The surface this nanobody covers on Caenorhabditis elegans vitellogenin-6 is a set of strands bordered by loops rich in charged side chains. Every structure and outcome here comes from prediction, and none from measurement.

Target: ANCVVKSTKINTFDQVAYRNQFTPCYSVLAKDCGSEKSEPRFVVLMKKINEKKEWKNVKVVYGENEIEMYKTEEGLICRVNGEEIEYQPESEIEKKQYNIIWLNKNTLKFDSDDVTVQFDGVNARIHLSALYRNQQCGLCGHYDNEKETEFYDAENQENTIPKFAKSYLYKDSKCN

Starting binder: EVQLLESGGGLVQPGGSLRLSCAASGFRFSSYAMSWVRQAPGKGPEWVSGISKSGDETYYADSVKGRFTISRDNSKNTLYLQMNSLRAEDTAVYYCARDRYYDFETGYYAMDVRGQGTLVTVSS

Modelled complex:
Amino acid sequence: ANCVVKSTKINTFDQVAYRNQFTPCYSVLAKDCGSEKSEPRFVVLMKKINEKKEWKNVKVVYGENEIEMYKTEEGLICRVNGEEIEYQPESEIEKKQYNIIWLNKNTLKFDSDDVTVQFDGVNARIHLSALYRNQQCGLCGHYDNEKETEFYDAENQENTIPKFAKSYLYKDSKCN
Amino acid sequence: EVQLLESGGGLVQPGGSLRLSCAASGFRFSSYAMSWVRQAPGKGPEWVSGISKSGDETYYADSVKGRFTISRDNSKNTLYLQMNSLRAEDTAVYYCARDRYYDFETGYYAMDVRGQGTLVTVSS
């Protein structure tokens, strides 16, 4: 299943589209929300980083690793646990549990068995394994492939969408 | 160097079957969704079928649904297309393609075609 996140629009894993505006604080796009776990296997976060441009910062927390991707005037930057990864055309940087793939100078892919994130500095596409049906939460919805109206109830009124979106702001010492 | 080598094409009568193979090298095959694309003489490329990186999701163009089966073996770095109930309109050069990235403007995947393809001719 795929969630497509554009500057002001999100199309969820369940193919429900709605408008969303990102702030300088991280919001949770997708996260392992399995009830039996004390720590999620993954968290995908996004924030706005430039007031005049639609540039975004995506952070993937995967196990003990933090992968941060963001756009600059010089191009797209990737940091793994704070260390910048150099762009190499058509290269793959293989780690024990995930891969980082430069699709081109302006597009990165984080690839794992659980979650895949393609990011171009503005837009993101998140793909989840079918194993996460009913076990994921975030701005990308619940991936429940049901006619149930749980997420739809949150979208019945536009004033419900802001409350839904605020519930997924990631608590950070710099964004309280 | 990324290589994709197609094989298994040939001449077959209508109603017949063929199995195409695509040998991949030079990249981590298991990290990429893959597709089959075909091009008939005098026509543009046509997407035929796609498969997720693990093989757990498969997709088909309406024109081949029910007749073609895509599969992969990640331990052998090989993509397959089983083609049954072949028709004259299936005559084309068949290419395997690595799905490279999602194009946010068009909503389609950009595909990476590297080989010369394998010719399938369906005629009586």

Numbering runs sequentially along each chain, without an antibody scheme. Each trial modifies the incumbent, the best design so far.

## Trial 1

Q: Is the variant with R to T at position 28 and N to K at position 77 predicted to improve on the starting binder?

A: Yes, greatly, and it becomes the incumbent. In CDR1, T28 gives up arginine's contacts with target N99 and hydrogen-bonds to the target's I93 backbone. Framework K77 adds a salt bridge to target E92, while binder Y32 picks up target E90 and L103. Lysine plausibly suits this acidic loop, but neither substitution can be credited alone.

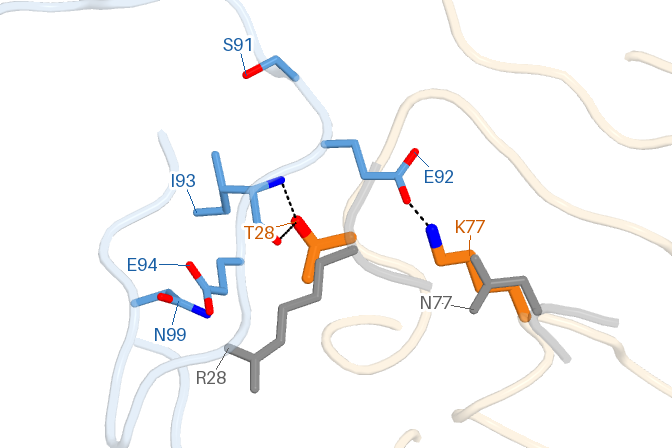
R to T at position 28 and N to K at position 77 (old gray, new orange), with target E92, I93 and N99 (blue). Dashes in these pictures mark polar contacts in a single prediction; the description keeps to bonds found in a majority of the models.

## Trial 2

Q: Should we expect S to R at position 30, A to P at 40, D to E at 99 and Y to W at 109 to keep, gain or lose binding?

A: Likely keep it, so the incumbent stays. CDR1's R30 reaches target K95 and the E94 backbone, while CDR3's W109 rests against target R125 in place of a hydrogen bond. The other two make no lasting contact.

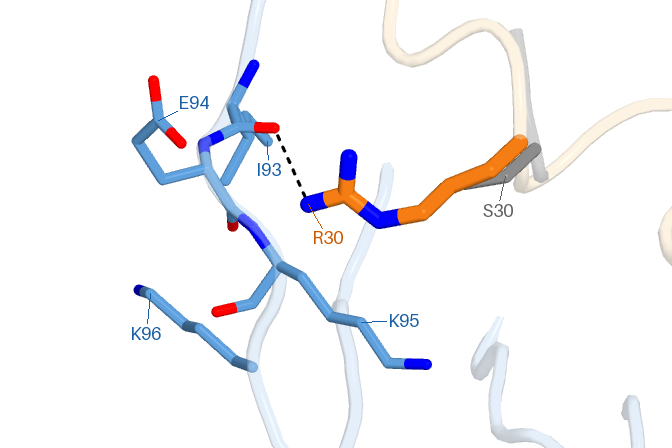
S to R at position 30, with target E94 and K95.

## Trial 3

Q: Do L to V at position 5, S to R at 30, S to D at 75, T to M at 78 and D to E at 99 strengthen predicted binding?

A: No, it weakens, and all are dropped. Binder R30 and E99 form salt bridges with target E94 and R125 respectively, but binder T28 loses target I93 and binder Y32 loses target E90. Those losses may outweigh the new charge pairs. The three framework positions stay off the interface.

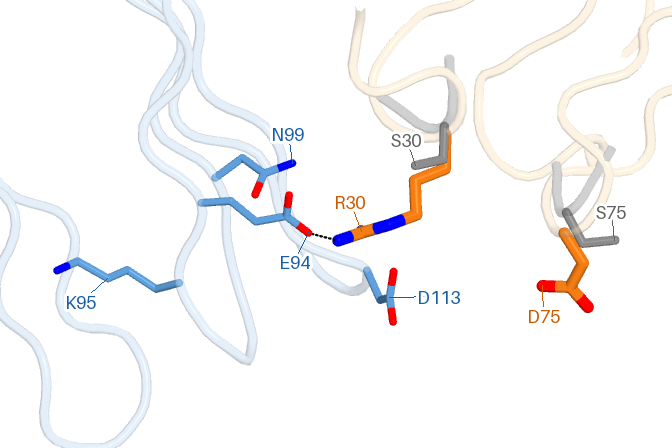
S to R at position 30 and S to D at position 75, with target E94, K95, N99 and D113.

## Trial 4

Q: Do S to R at position 30 and R to K at position 87 make the modelled binder less effective?

A: Probably, so neither is kept. Binder R30 pairs with target E94, and framework K87 has no steady partner. The contacts don't explain a decline.

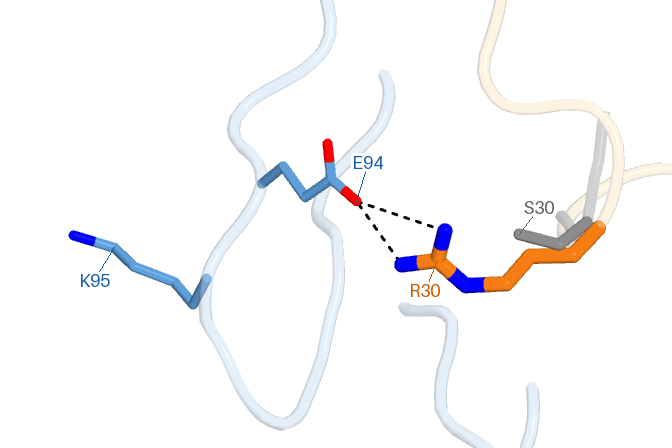
S to R at position 30, with target E94 and K95.

## Trial 5

Q: Is predicted binding worse with A to D at position 33 and S to D at position 75?

A: No, it is equivalent, and the incumbent stands. Neither aspartate, in CDR1 or the framework, engages the target. Extra packing by CDR3 brings no evident benefit.

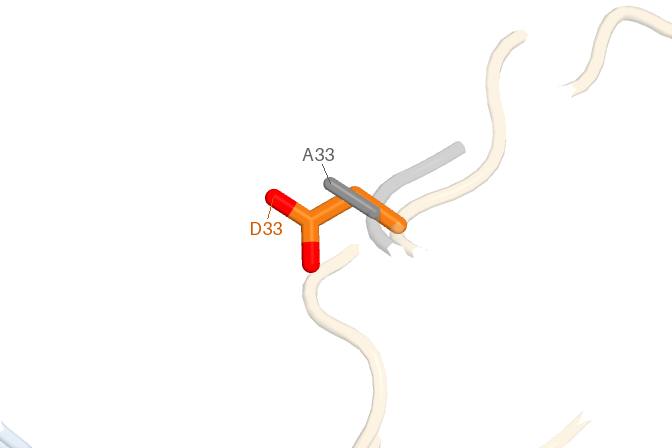
A to D at position 33, with no target residue close enough to show.

## Trial 6

Q: Is S to R at position 30, alone, predicted to be an improvement?

A: No, it is roughly equal and is set aside. Where serine only grazes target K95, arginine hydrogen-bonds to target N99 and the I93 and E94 backbones. It also brings its positive charge near K95, which may offset those bonds.

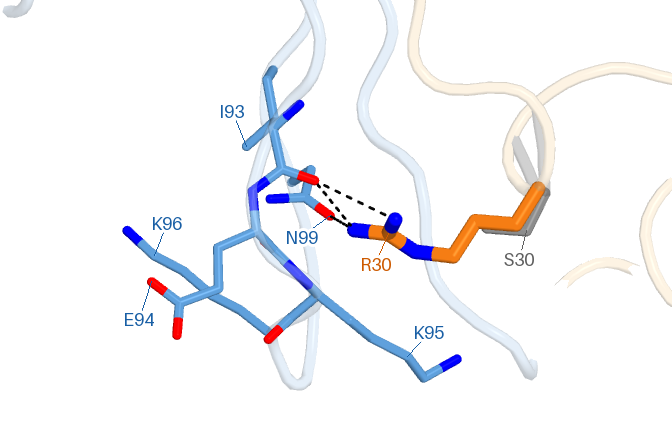
S to R at position 30, with target I93, E94, K95 and N99.

## Trial 7

Q: What is expected for binding with S to R at position 30, A to T at 88 and R to K at 100?

A: A slight gain, and all three carry forward. Binder R30 again bonds to the target's I93 and E94 backbones. CDR3's K100 keeps arginine's hydrogen bond to the backbone of target L103 and now packs against that residue too. Framework T88 stays clear. Since R30 alone is neutral, K100 may contribute, though its effect isn't isolated.

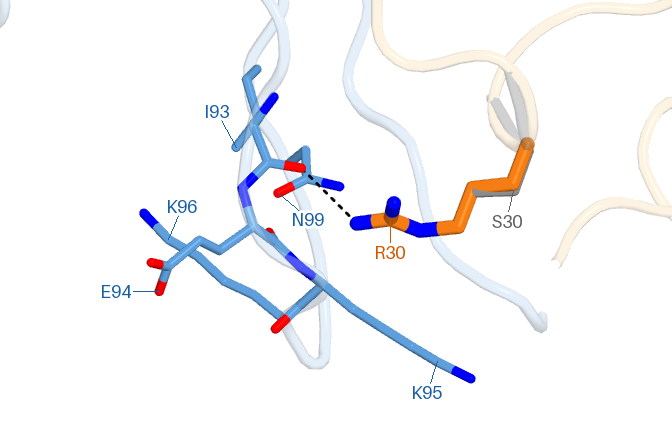
S to R at position 30, with target I93, E94 and K95.

## Trial 8

Q: Do K to E at position 65 and T to M at position 78 tighten the computed hold on the target?

A: No, it hardly moves, and the incumbent remains. Both framework positions lie outside the interface. A salt bridge appears between binder E57 and target R133, without apparent reward.

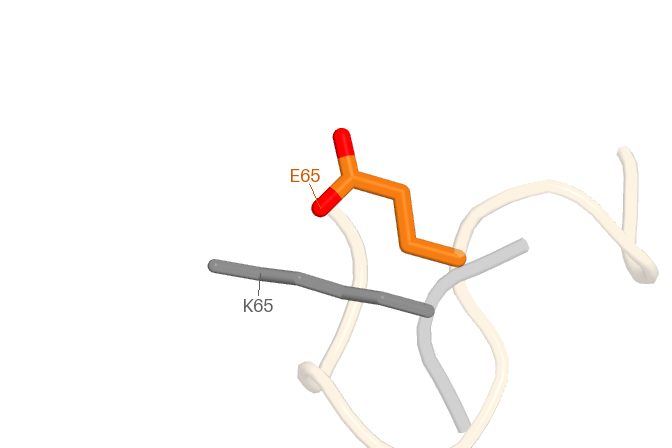
K to E at position 65, with no target residue close enough to show.

## Trial 9

Q: Does K to S at position 53 make the modelled binder less effective?

A: No, it is equally effective, and K53 stays. Serine loses this CDR2 lysine's salt bridge to target D111 and its hydrogen bonds to target T116 and the S112 backbone. Perhaps those bonds only just repay the cost of taking lysine out of water.

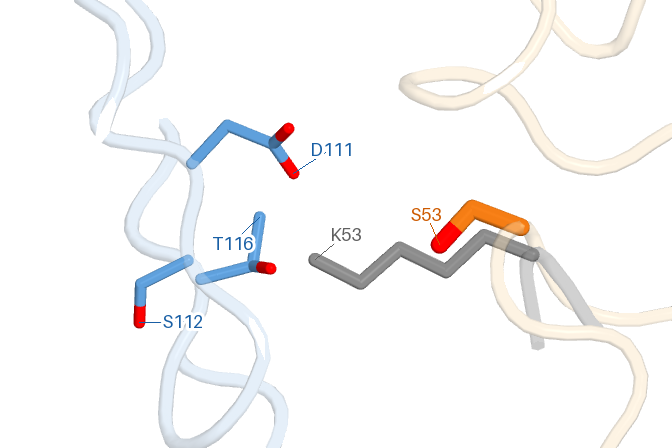
K to S at position 53, with target D111, S112 and T116.

## Trial 10

Q: Is T to Y at position 28 worse than the incumbent in predicted binding?

A: Yes, and it is discarded. Tyrosine loses threonine's bond to the target's I93 backbone and leans on target K95, while binder R30 loses its packing there. The ring may be too bulky for threonine's spot.

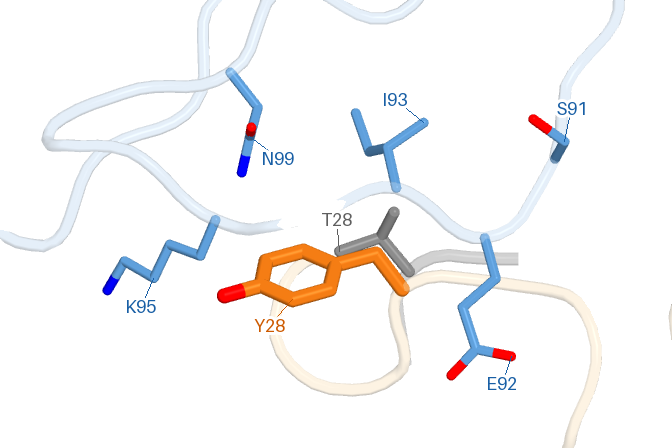
T to Y at position 28, with target I93 and K95.

## Trial 11

Q: Is S to D at position 75 predicted to improve on the incumbent?

A: No, the two are about level, so serine stays. Neither side chain at this framework position holds a target contact.

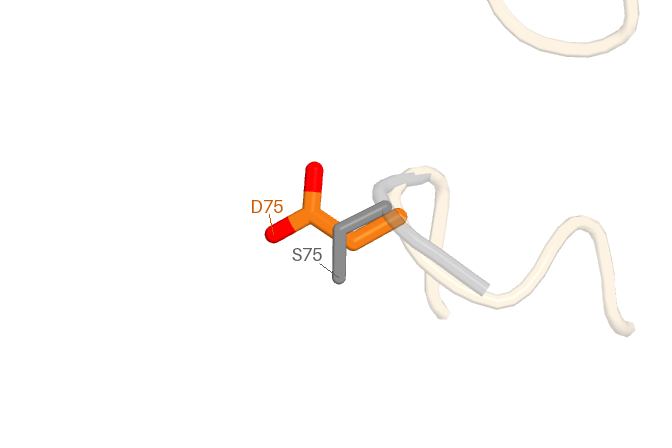
S to D at position 75, with no target residue close enough to show.

## Trial 12

Q: Is T to I at position 28 expected to keep, gain or lose binding?

A: To gain it, making this the incumbent. Isoleucine trades the backbone hydrogen bond for packing against target E92, I93, E94, N99 and I101. Binder R30 shifts into salt bridges with target E94 and D113. Branched like threonine but nonpolar, isoleucine seems to fill this niche better.

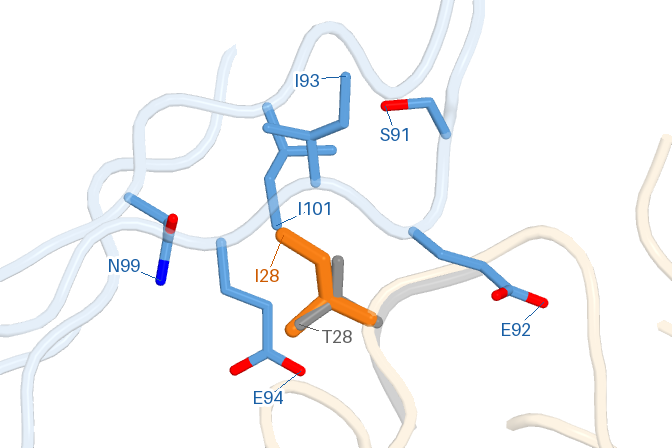
T to I at position 28, with target E92, I93, E94, N99 and I101.

## Trial 13

Q: Does F to L at position 104 strengthen predicted binding?

A: No, it weakens, so CDR3 retains F104. Leucine still touches target V4, N123 and R125, but loses target D120 and A124 and the backbone hydrogen bond to target K6. This patch appears to need a broad, flat ring.

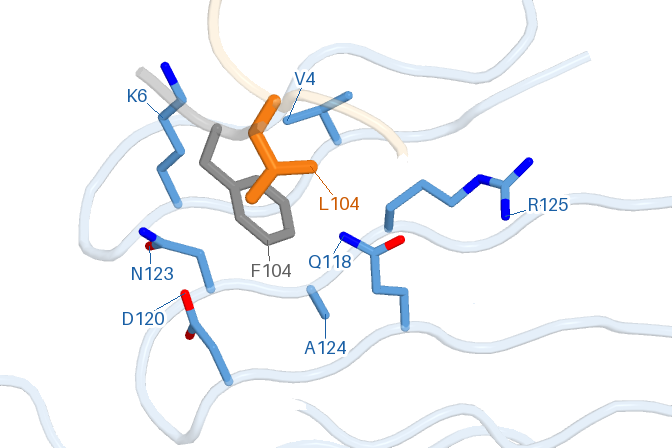
F to L at position 104, with target V4, K6, D120, N123, A124 and R125.

## Trial 14

Q: Does Y to S at position 102 make the modelled binder less effective?

A: Yes, far less, and it is rejected. CDR3's Y102 lies against target V4 and R125, its backbone bonded to target Q118. With serine, the binder can't be placed reliably, suggesting that the ring anchors the loop.

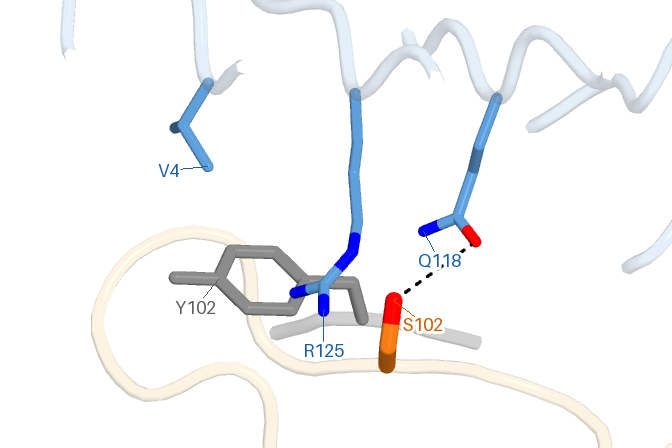
Y to S at position 102, with target V4, Q118 and R125.

## What the target wants

The best design, from trial 12, is predicted to bind far better than the start. It carries the new residues I28, R30, K77, T88 and K100.

Final binder: EVQLLESGGGLVQPGGSLRLSCAASGFIFRSYAMSWVRQAPGKGPEWVSGISKSGDETYYADSVKGRFTISRDNSKKTLYLQMNSLRTEDTAVYYCARDKYYDFETGYYAMDVRGQGTLVTVSS

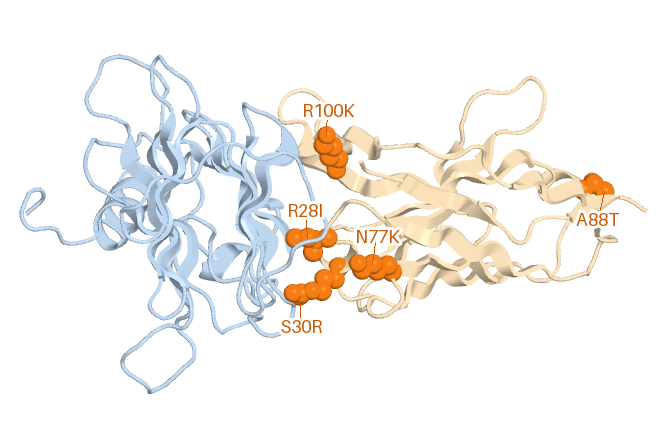
The final complex, target pale blue and binder pale orange, with side chains that differ from the start as orange spheres.

The predictions favor aromatic rings at binder positions 102 and 104, over target V4 and R125, and a branched, nonpolar side chain at position 28, against target I93 and I101. Around these, binder R30, K77 and R98 meet the target's acidic E90, E92, E94 and D113, although none is shown to help by itself.

They argue against shrinking either CDR3 ring or placing tyrosine at position 28. Salt bridges alone are a poor guide: designs can gain them without improving, and binder K53 loses its own at no predicted cost.